# Side-chain substitutions in a minibinder against a tick TIL domain protein

The target, a TIL domain-containing protein from hard ticks (Ixodidae): MRQRFKSSLSPTSEGGSSGGSSFPACGPGEVFKECESSSCGELSCAKPEPTDECSRDCAYQCFCDRGLYRNSLGICVPLARCDRPPAA

The starting design, a 94-residue minibinder: SPEEFRNRLVDVLMRAGKRLGERLEEGEEGYVAFAREVMRRMGVPMSIIIHPEAPNLVNIDITARDRGYTYFVEMRVEVKDGRVNTDILVEIRQ

Predicted structure:
């Protein structure tokens, strides 16, 4: 079930003081990116090859860093450790 | 409870939305600051996707996960007639 919340407020003269200096730390192997396509901001073990078909969203979130791939558990790992086990 | 988390999420979003609206009224883009404030205050895995529709109007889609629940948020911030109007719709799913 959805719930809706509304407000209507006058701006203050001080211009907000939230200028927060820190943000949530990303997990291991992640970097925070600004307005990145969720489908092209990182690679995944399921689709390790880059594609020219990117989603048209603008996500502010942590993404796997270069050289890492998000596995099925949501963890950024090197390609050799993707969810296709090396077994040998 | 999921209702307590939702209420805290809404409170954080209302406060951050007001600051975002103030920046928009001043002609500044405040989207990174909004995302950072919300993520810092909530402290949970989140995705924030911002869709500016006009200089004074933005839609924001937020997903948060906490203790087995997922919270889907549709948020709209509009600056009109010297006021910051914030509309937040939250759906909770397990």
């Amino acid at each position: 079930m959805r719930q809706r919340f509304k407000s209507s407020l006058s701006p203050t003269s001080e211009g907000g003081s939230s200028g927060g200096s820190s943000f949530p730390a990303c997990g291991p192997g992640e970097v925070f990116k600004e307005c990145e396509s969720s489908s092209c901001g990182e690679l995944s073990c399921a689709k390790p090859e880059p594609t020219d078909e990117c989603s048209r969203d603008c996500a502010y979130q942590c993404f796997c860093d270069r050289g890492l791939y998000r596995n099925s558990l949501g963890i950024c790992v090197p390609l050799a450790r993707c969810d296709r086990p090396p077994a040998a | 409870s999921p209702e307590e988390f939702r209420n805290r999420l809404v409170d954080v979003l209302m406060r951050a939305g007001k600051r975002l609206g103030e920046r928009l009224e001043e002609g500044e883009e405040g989207y990174v600051a909004f995302a950072r404030e919300v993520m810092r205050r909530m402290g949970v895995p989140m995705s924030i996707i911002i869709h500016p529709e006009a200089p004074n109007l933005v839609n924001i889609d937020i997903t948060a996960r906490d203790r087995g629940y997922t919270y889907f948020v549709e948020m709209r911030v509009e600056v009109k007639d010297g006021r910051v109007n914030t509309d937040i719709l939250v759906e909770i799913r397990q």

The starting interface had two parts. The binder's helix 2 and strand 1 met the target's cysteine-rich core, with strand 1 pairing along target C58 and Y60. Helix 1 and strand 4 held the target's N-terminal segment, from R2 to T12.

Every structure and binding outcome described here was predicted by computation, not measured. Each candidate was built on and compared with the best design so far, called the reference.

## 1. G43R + E91F

Introducing G43R + E91F gave much tighter predicted binding. In a binder loop, R43 only grazed target S21 and P24, while F91 on strand 4 still lay against target R2 without the glutamate's salt bridge. Elsewhere, binder E28 and Y31 gained contact with target C35 and C58, and binder K18 hydrogen-bonded to the target's S10 backbone. These indirect gains may have mattered, but neither substitution could be credited alone. This candidate became the reference.

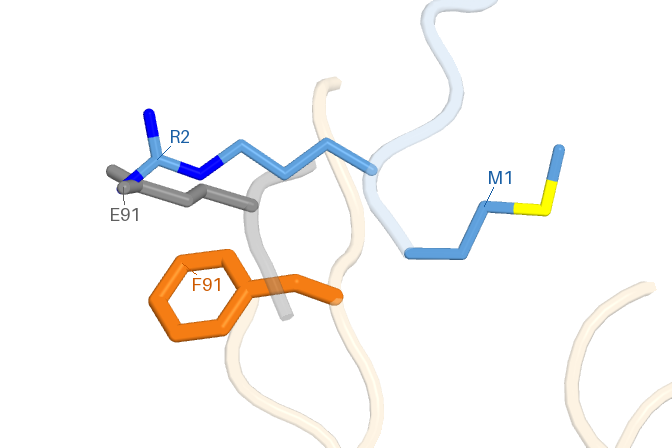
E91F beside target M1 and R2, with the old side chain gray, the new one orange and target residues blue. Throughout, dashed lines are the polar contacts of just the one model drawn; the text follows the consensus of the predictions, so the two can differ.

## 2. Y31V + R40N

With Y31V + R40N in place, the binder was predicted to underperform the reference. On helix 2, Y31 had spanned target C58 and Y60, but the smaller valine reached only Y60. N40 lacked the arginine's hydrogen bond to target S18, and binder I49 lost target S38. Shorter reach was a plausible cause.

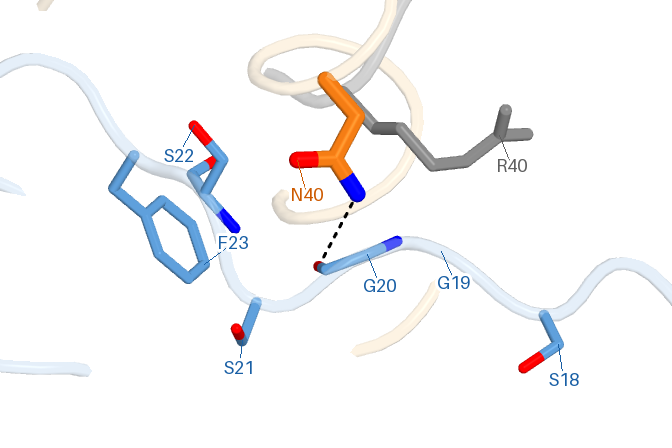
R40N with target S18 through F23.

## 3. S47L + I88V

S47L + I88V brought a steep decline in predicted binding. No reliable pose emerged, so only the old contacts could be examined. S47 on strand 1 had hydrogen-bonded to target Q61, which a leucine side chain cannot do. I88 on strand 4 had rested against target F5, and valine offers less hydrophobic surface.

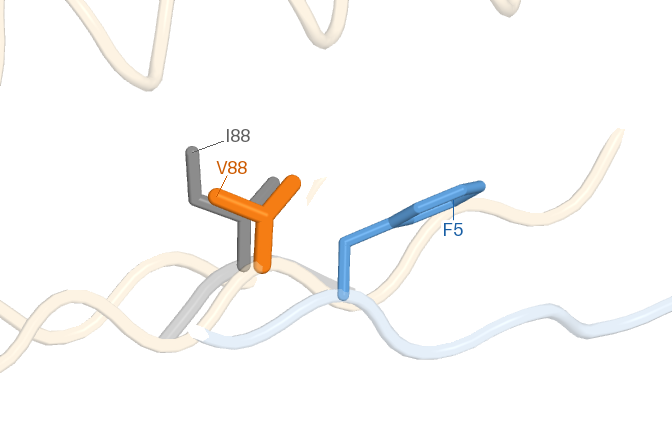
I88V beside target F5.

## 4. M39F + V84I

According to the structural model, M39F + V84I decreased binding. F39 on helix 2 kept the methionine's contacts with target F23, F32 and Y60 and added P24, while I84 on strand 4 added target P11. However, the contacts that binder K18, E28 and Y31 had gained in candidate 1 disappeared. The extra bulk may have shifted neighboring parts of the interface.

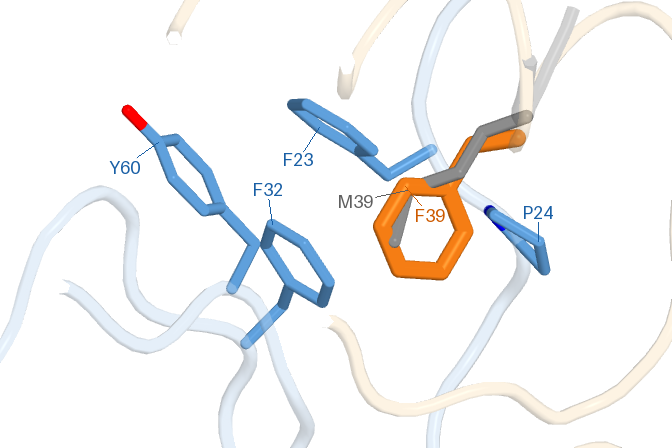
M39F among target F23, P24, F32 and Y60.

## 5. P52F + F91Y

With P52F + F91Y, the binder was expected to hold the target about as before. Unlike proline, F52 on strand 1 had a backbone NH to donate. It formed a backbone hydrogen bond with target R56 and lay along R56, D57 and C58. Y91 kept the contact with target R2. The added contacts brought no evident benefit, and the reference stood.

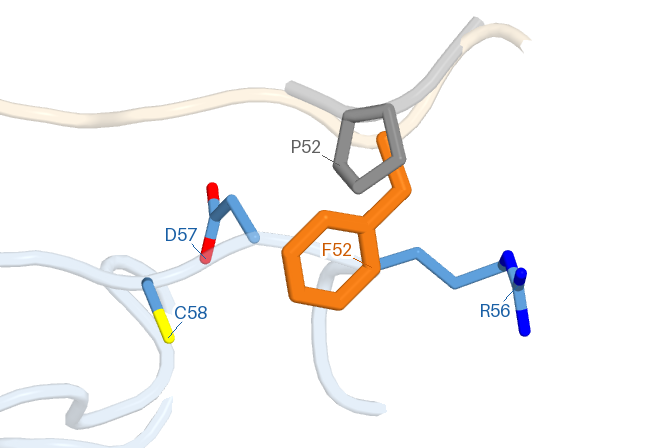
P52F beside target R56, D57 and C58.

## 6. R40K + M46L + R83M

The model suggested that R40K + M46L + R83M lowered affinity. K40 touched target S18 without the arginine's hydrogen bond, and L46 on strand 1 remained as peripheral as methionine had been. On strand 4, M83 contacted target L9 and S10 but gave up hydrogen bonds to S8 and S10. The loss of polar contacts may have contributed.

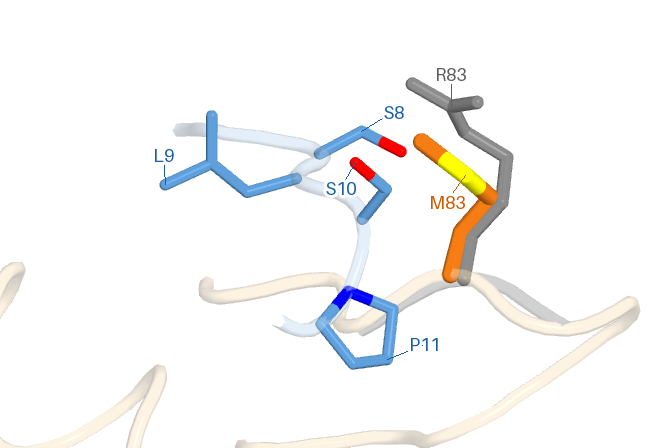
R83M alongside target S8 through P11.

## 7. E22K + R83Q

Introducing E22K + R83Q left predicted binding steady. K22 on helix 1 stayed against target P11 but lost the hydrogen bond to the T12 backbone. Q83 kept only target L9, and binder K18 also lost its hydrogen bonds. These polar contacts therefore seemed dispensable, making R83M a less likely explanation for candidate 6. The reference was retained.

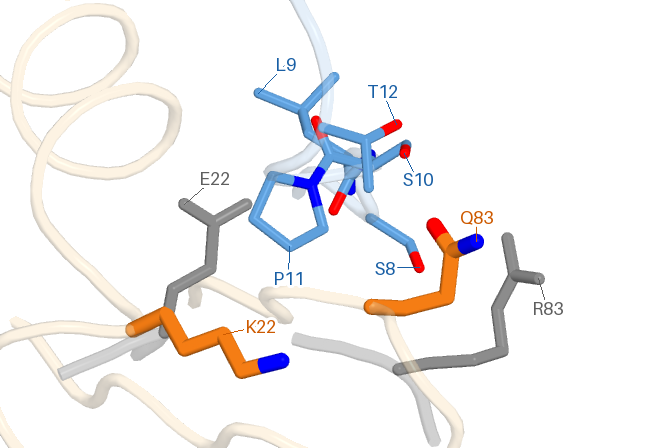
R83Q and E22K beside target S8 through T12.

## 8. E3L

With E3L in place, the modelled binder matched the reference. E3 on helix 1 had no stable partner, and leucine merely brushed target M1, probably burying too little surface to matter. It was not kept.

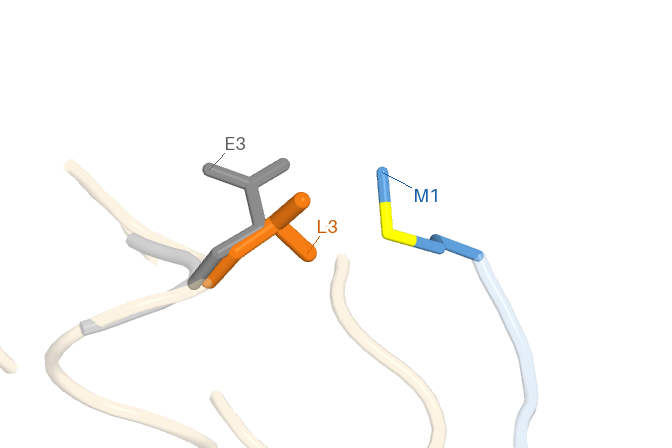
E3L near target M1.

## 9. L89E

L89E produced no appreciable shift in predicted binding. On strand 4, leucine had lain against target R2 and R4. Glutamate formed salt bridges with both, and binder E74 also paired with R2. Exposed salt bridges often gain little because the charges must shed water to meet. The reference was unchanged.

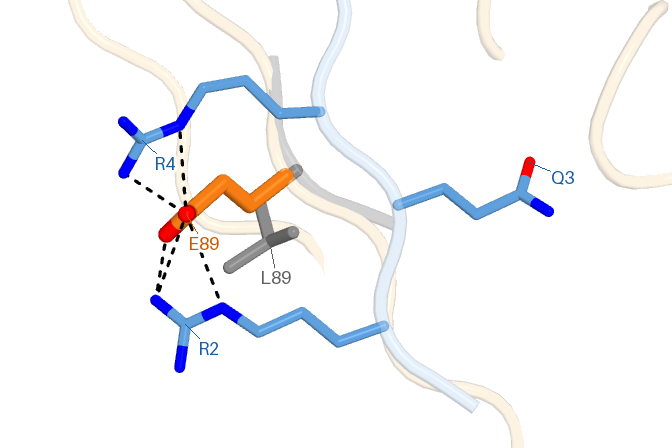
L89E with target R2, Q3 and R4.

## 10. R43I + I49Y + I50V

According to the model, R43I + I49Y + I50V greatly decreased binding. The complex could not be placed with confidence. R43 had been peripheral, but I49 had contacted target S38, D57 and A59, and I50 had paired with the target's C58 backbone. A bulky tyrosine may have disrupted this strand pairing, although the other substitutions could have shared the blame.

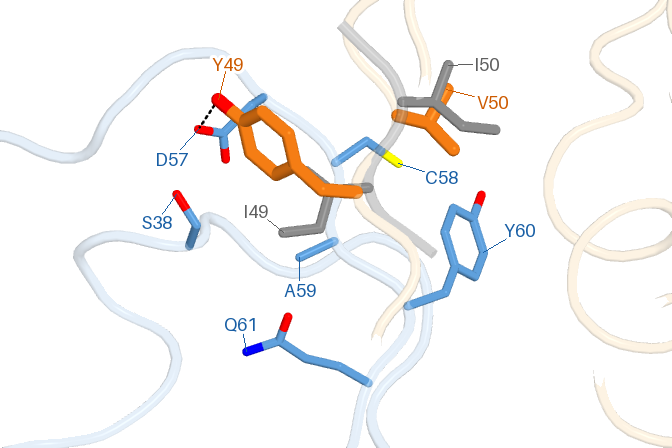
I49Y and I50V beside target S38 and D57 through Q61.

## 11. M39R + R43T + S47N

With M39R + R43T + S47N, the binder was expected to bind less avidly. R39 brought a charge to target F23 and F32 and lost Y60, while binder Y31 lost target C58 and Y60. N47 touched target Q61 without the serine's hydrogen bond, and T43 stayed marginal. The aromatic patch probably suited a nonpolar side chain better.

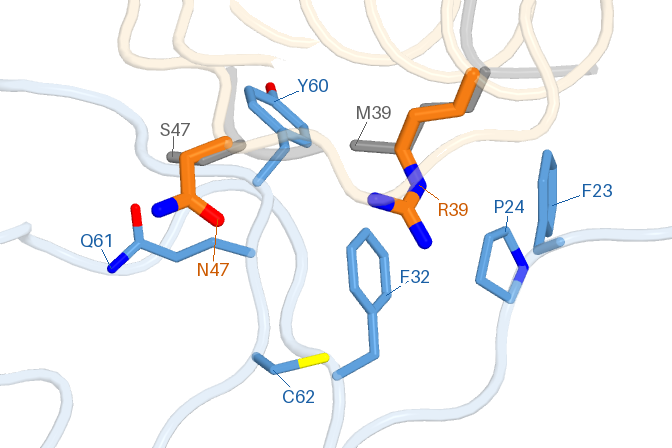
M39R and S47N with target F23, P24, F32, Y60, Q61 and C62.

## 12. G82A + N85D

The model suggested that G82A + N85D left affinity lower than before. Little changed locally: A82, in a loop, skimmed target L9 through P11, and D85 on strand 4 preserved the hydrogen bond to target S8. Binder E28 and Y31 lost their contacts with the core, for reasons the local contacts did not explain.

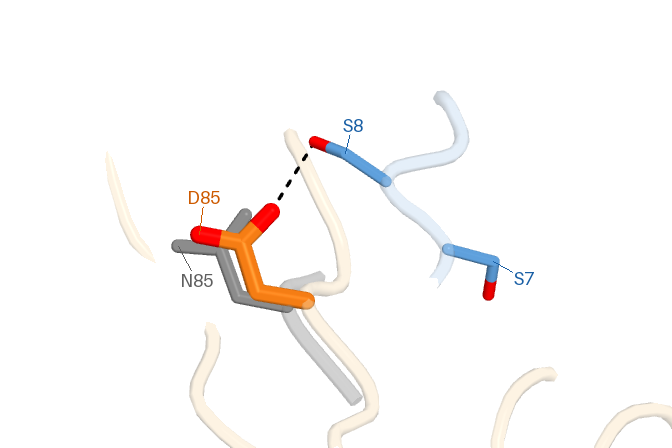
N85D beside target S7 and S8.

## 13. T63I + V84I + F91E

Introducing T63I + V84I + F91E gave much looser predicted binding. Position 63 on strand 2 had no lasting target contact with either side chain. I84 again reached target P11, and E91 restored the salt bridge to target R2. Yet binder E28 and Y31 again left the core, suggesting that gains along the N-terminal segment could not offset losses there.

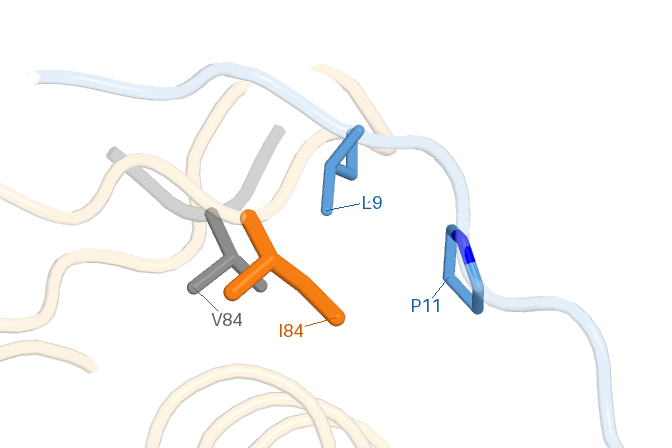
V84I beside target L9 and P11.

## 14. V32N

With V32N in place, the binder was predicted to outbind the reference. Position 32 on helix 2 kept its packing and backbone hydrogen bond with target Y60, and the new amide added a side-chain hydrogen bond to that tyrosine. Binder I48 gained contact with Y60 as binder Y31 lost it. The added bond was the likeliest reason for the gain, and this candidate became the reference.

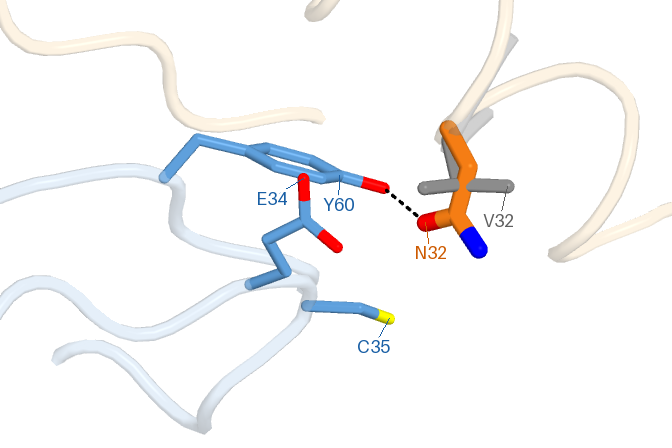
V32N with target E34, C35 and Y60.

## 15. E3L

E3L, tried on the new reference, again brought no real shift in predicted binding. Leucine now rested on target M1, and binder I92 paired with the M1 backbone. Securing the very end of the target chain seemed to add little, and the substitution was dropped.

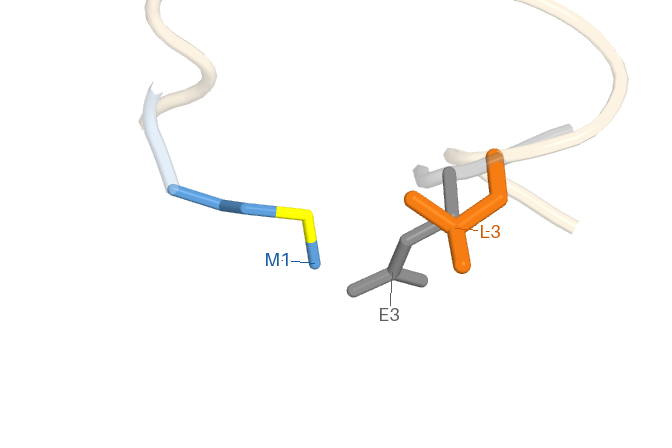
E3L beside target M1.

## 16. Y31E + I49T

According to the model, Y31E + I49T sharply decreased binding. E31 scarcely reached target C58, where the tyrosine ring had rested. T49 kept target D57 and A59 but lost S38, and binder S47 lost its hydrogen bond to target Q61. Smaller, more polar side chains probably loosened the packing against the core.

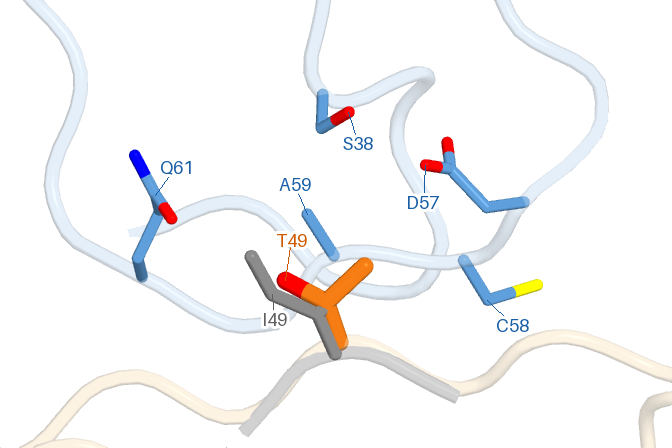
I49T with target S38, D57, C58, A59 and Q61.

## 17. V84A + L89E + F91K

With V84A + L89E + F91K, the binder was expected to bind more avidly. These strand 4 positions had contacted target L9, R2, Q3 and R4, but none now had a stable partner. Binder R6 and K18 also released the N-terminal segment. Lost contacts alone did not explain the gain, though the core may have supported a better-defined complex by itself. This candidate became the reference.

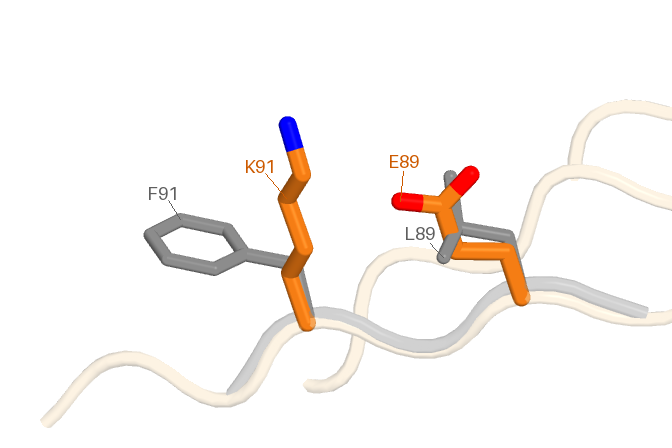
L89E and F91K, with the previous binder laid onto the new pose and no target residue near enough to be drawn.

## What the target wants from a binder

The best design overall was candidate 17: SPEEFRNRLVDVLMRAGKRLGERLEEGEEGYNAFAREVMRRMRVPMSIIIHPEAPNLVNIDITARDRGYTYFVEMRVEVKDGRANTDIEVKIRQ

It carried V32N, G43R, V84A, L89E and E91K relative to the start. Its predicted binding was far better, with a confidently modelled interface confined to the target's core.

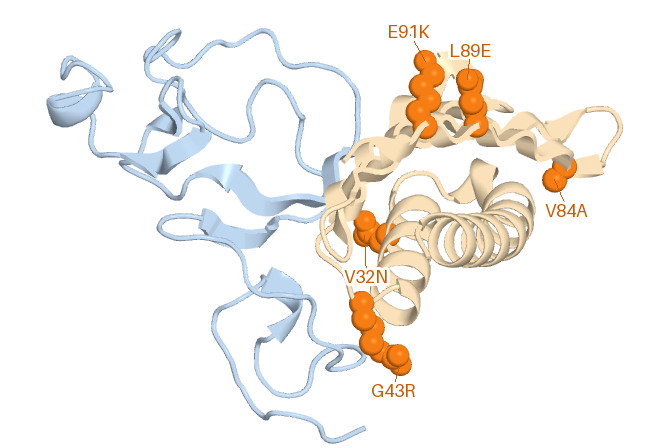
The final complex, with the target pale blue, the binder pale orange and side chains that differ from the start as orange spheres.

The predictions favored a binder strand paired with target C58 and Y60 through the backbones of I50 and I48. Beside these, a small hydrogen-bonding S47 suited target Q61, and a branched, nonpolar I49 suited target S38, D57 and A59.

On helix 2, they favored aromatic Y31 against target C58, an amide at position 32 for target Y60, and flexible, nonpolar M39 among target F23, F32 and Y60. Binder A35 also lay against Y60, while binder R36 paired with target E34 and binder E28 touched target C35. Of these preferences, only N32 was tested alone.

The predictions argued against shrinking Y31, placing charge or a rigid ring at position 39, and replacing S47 or I49, although those substitutions always came with others. Extra contacts with the target's N-terminal segment offered little, and candidates that gained them while losing contacts with the core fared worse.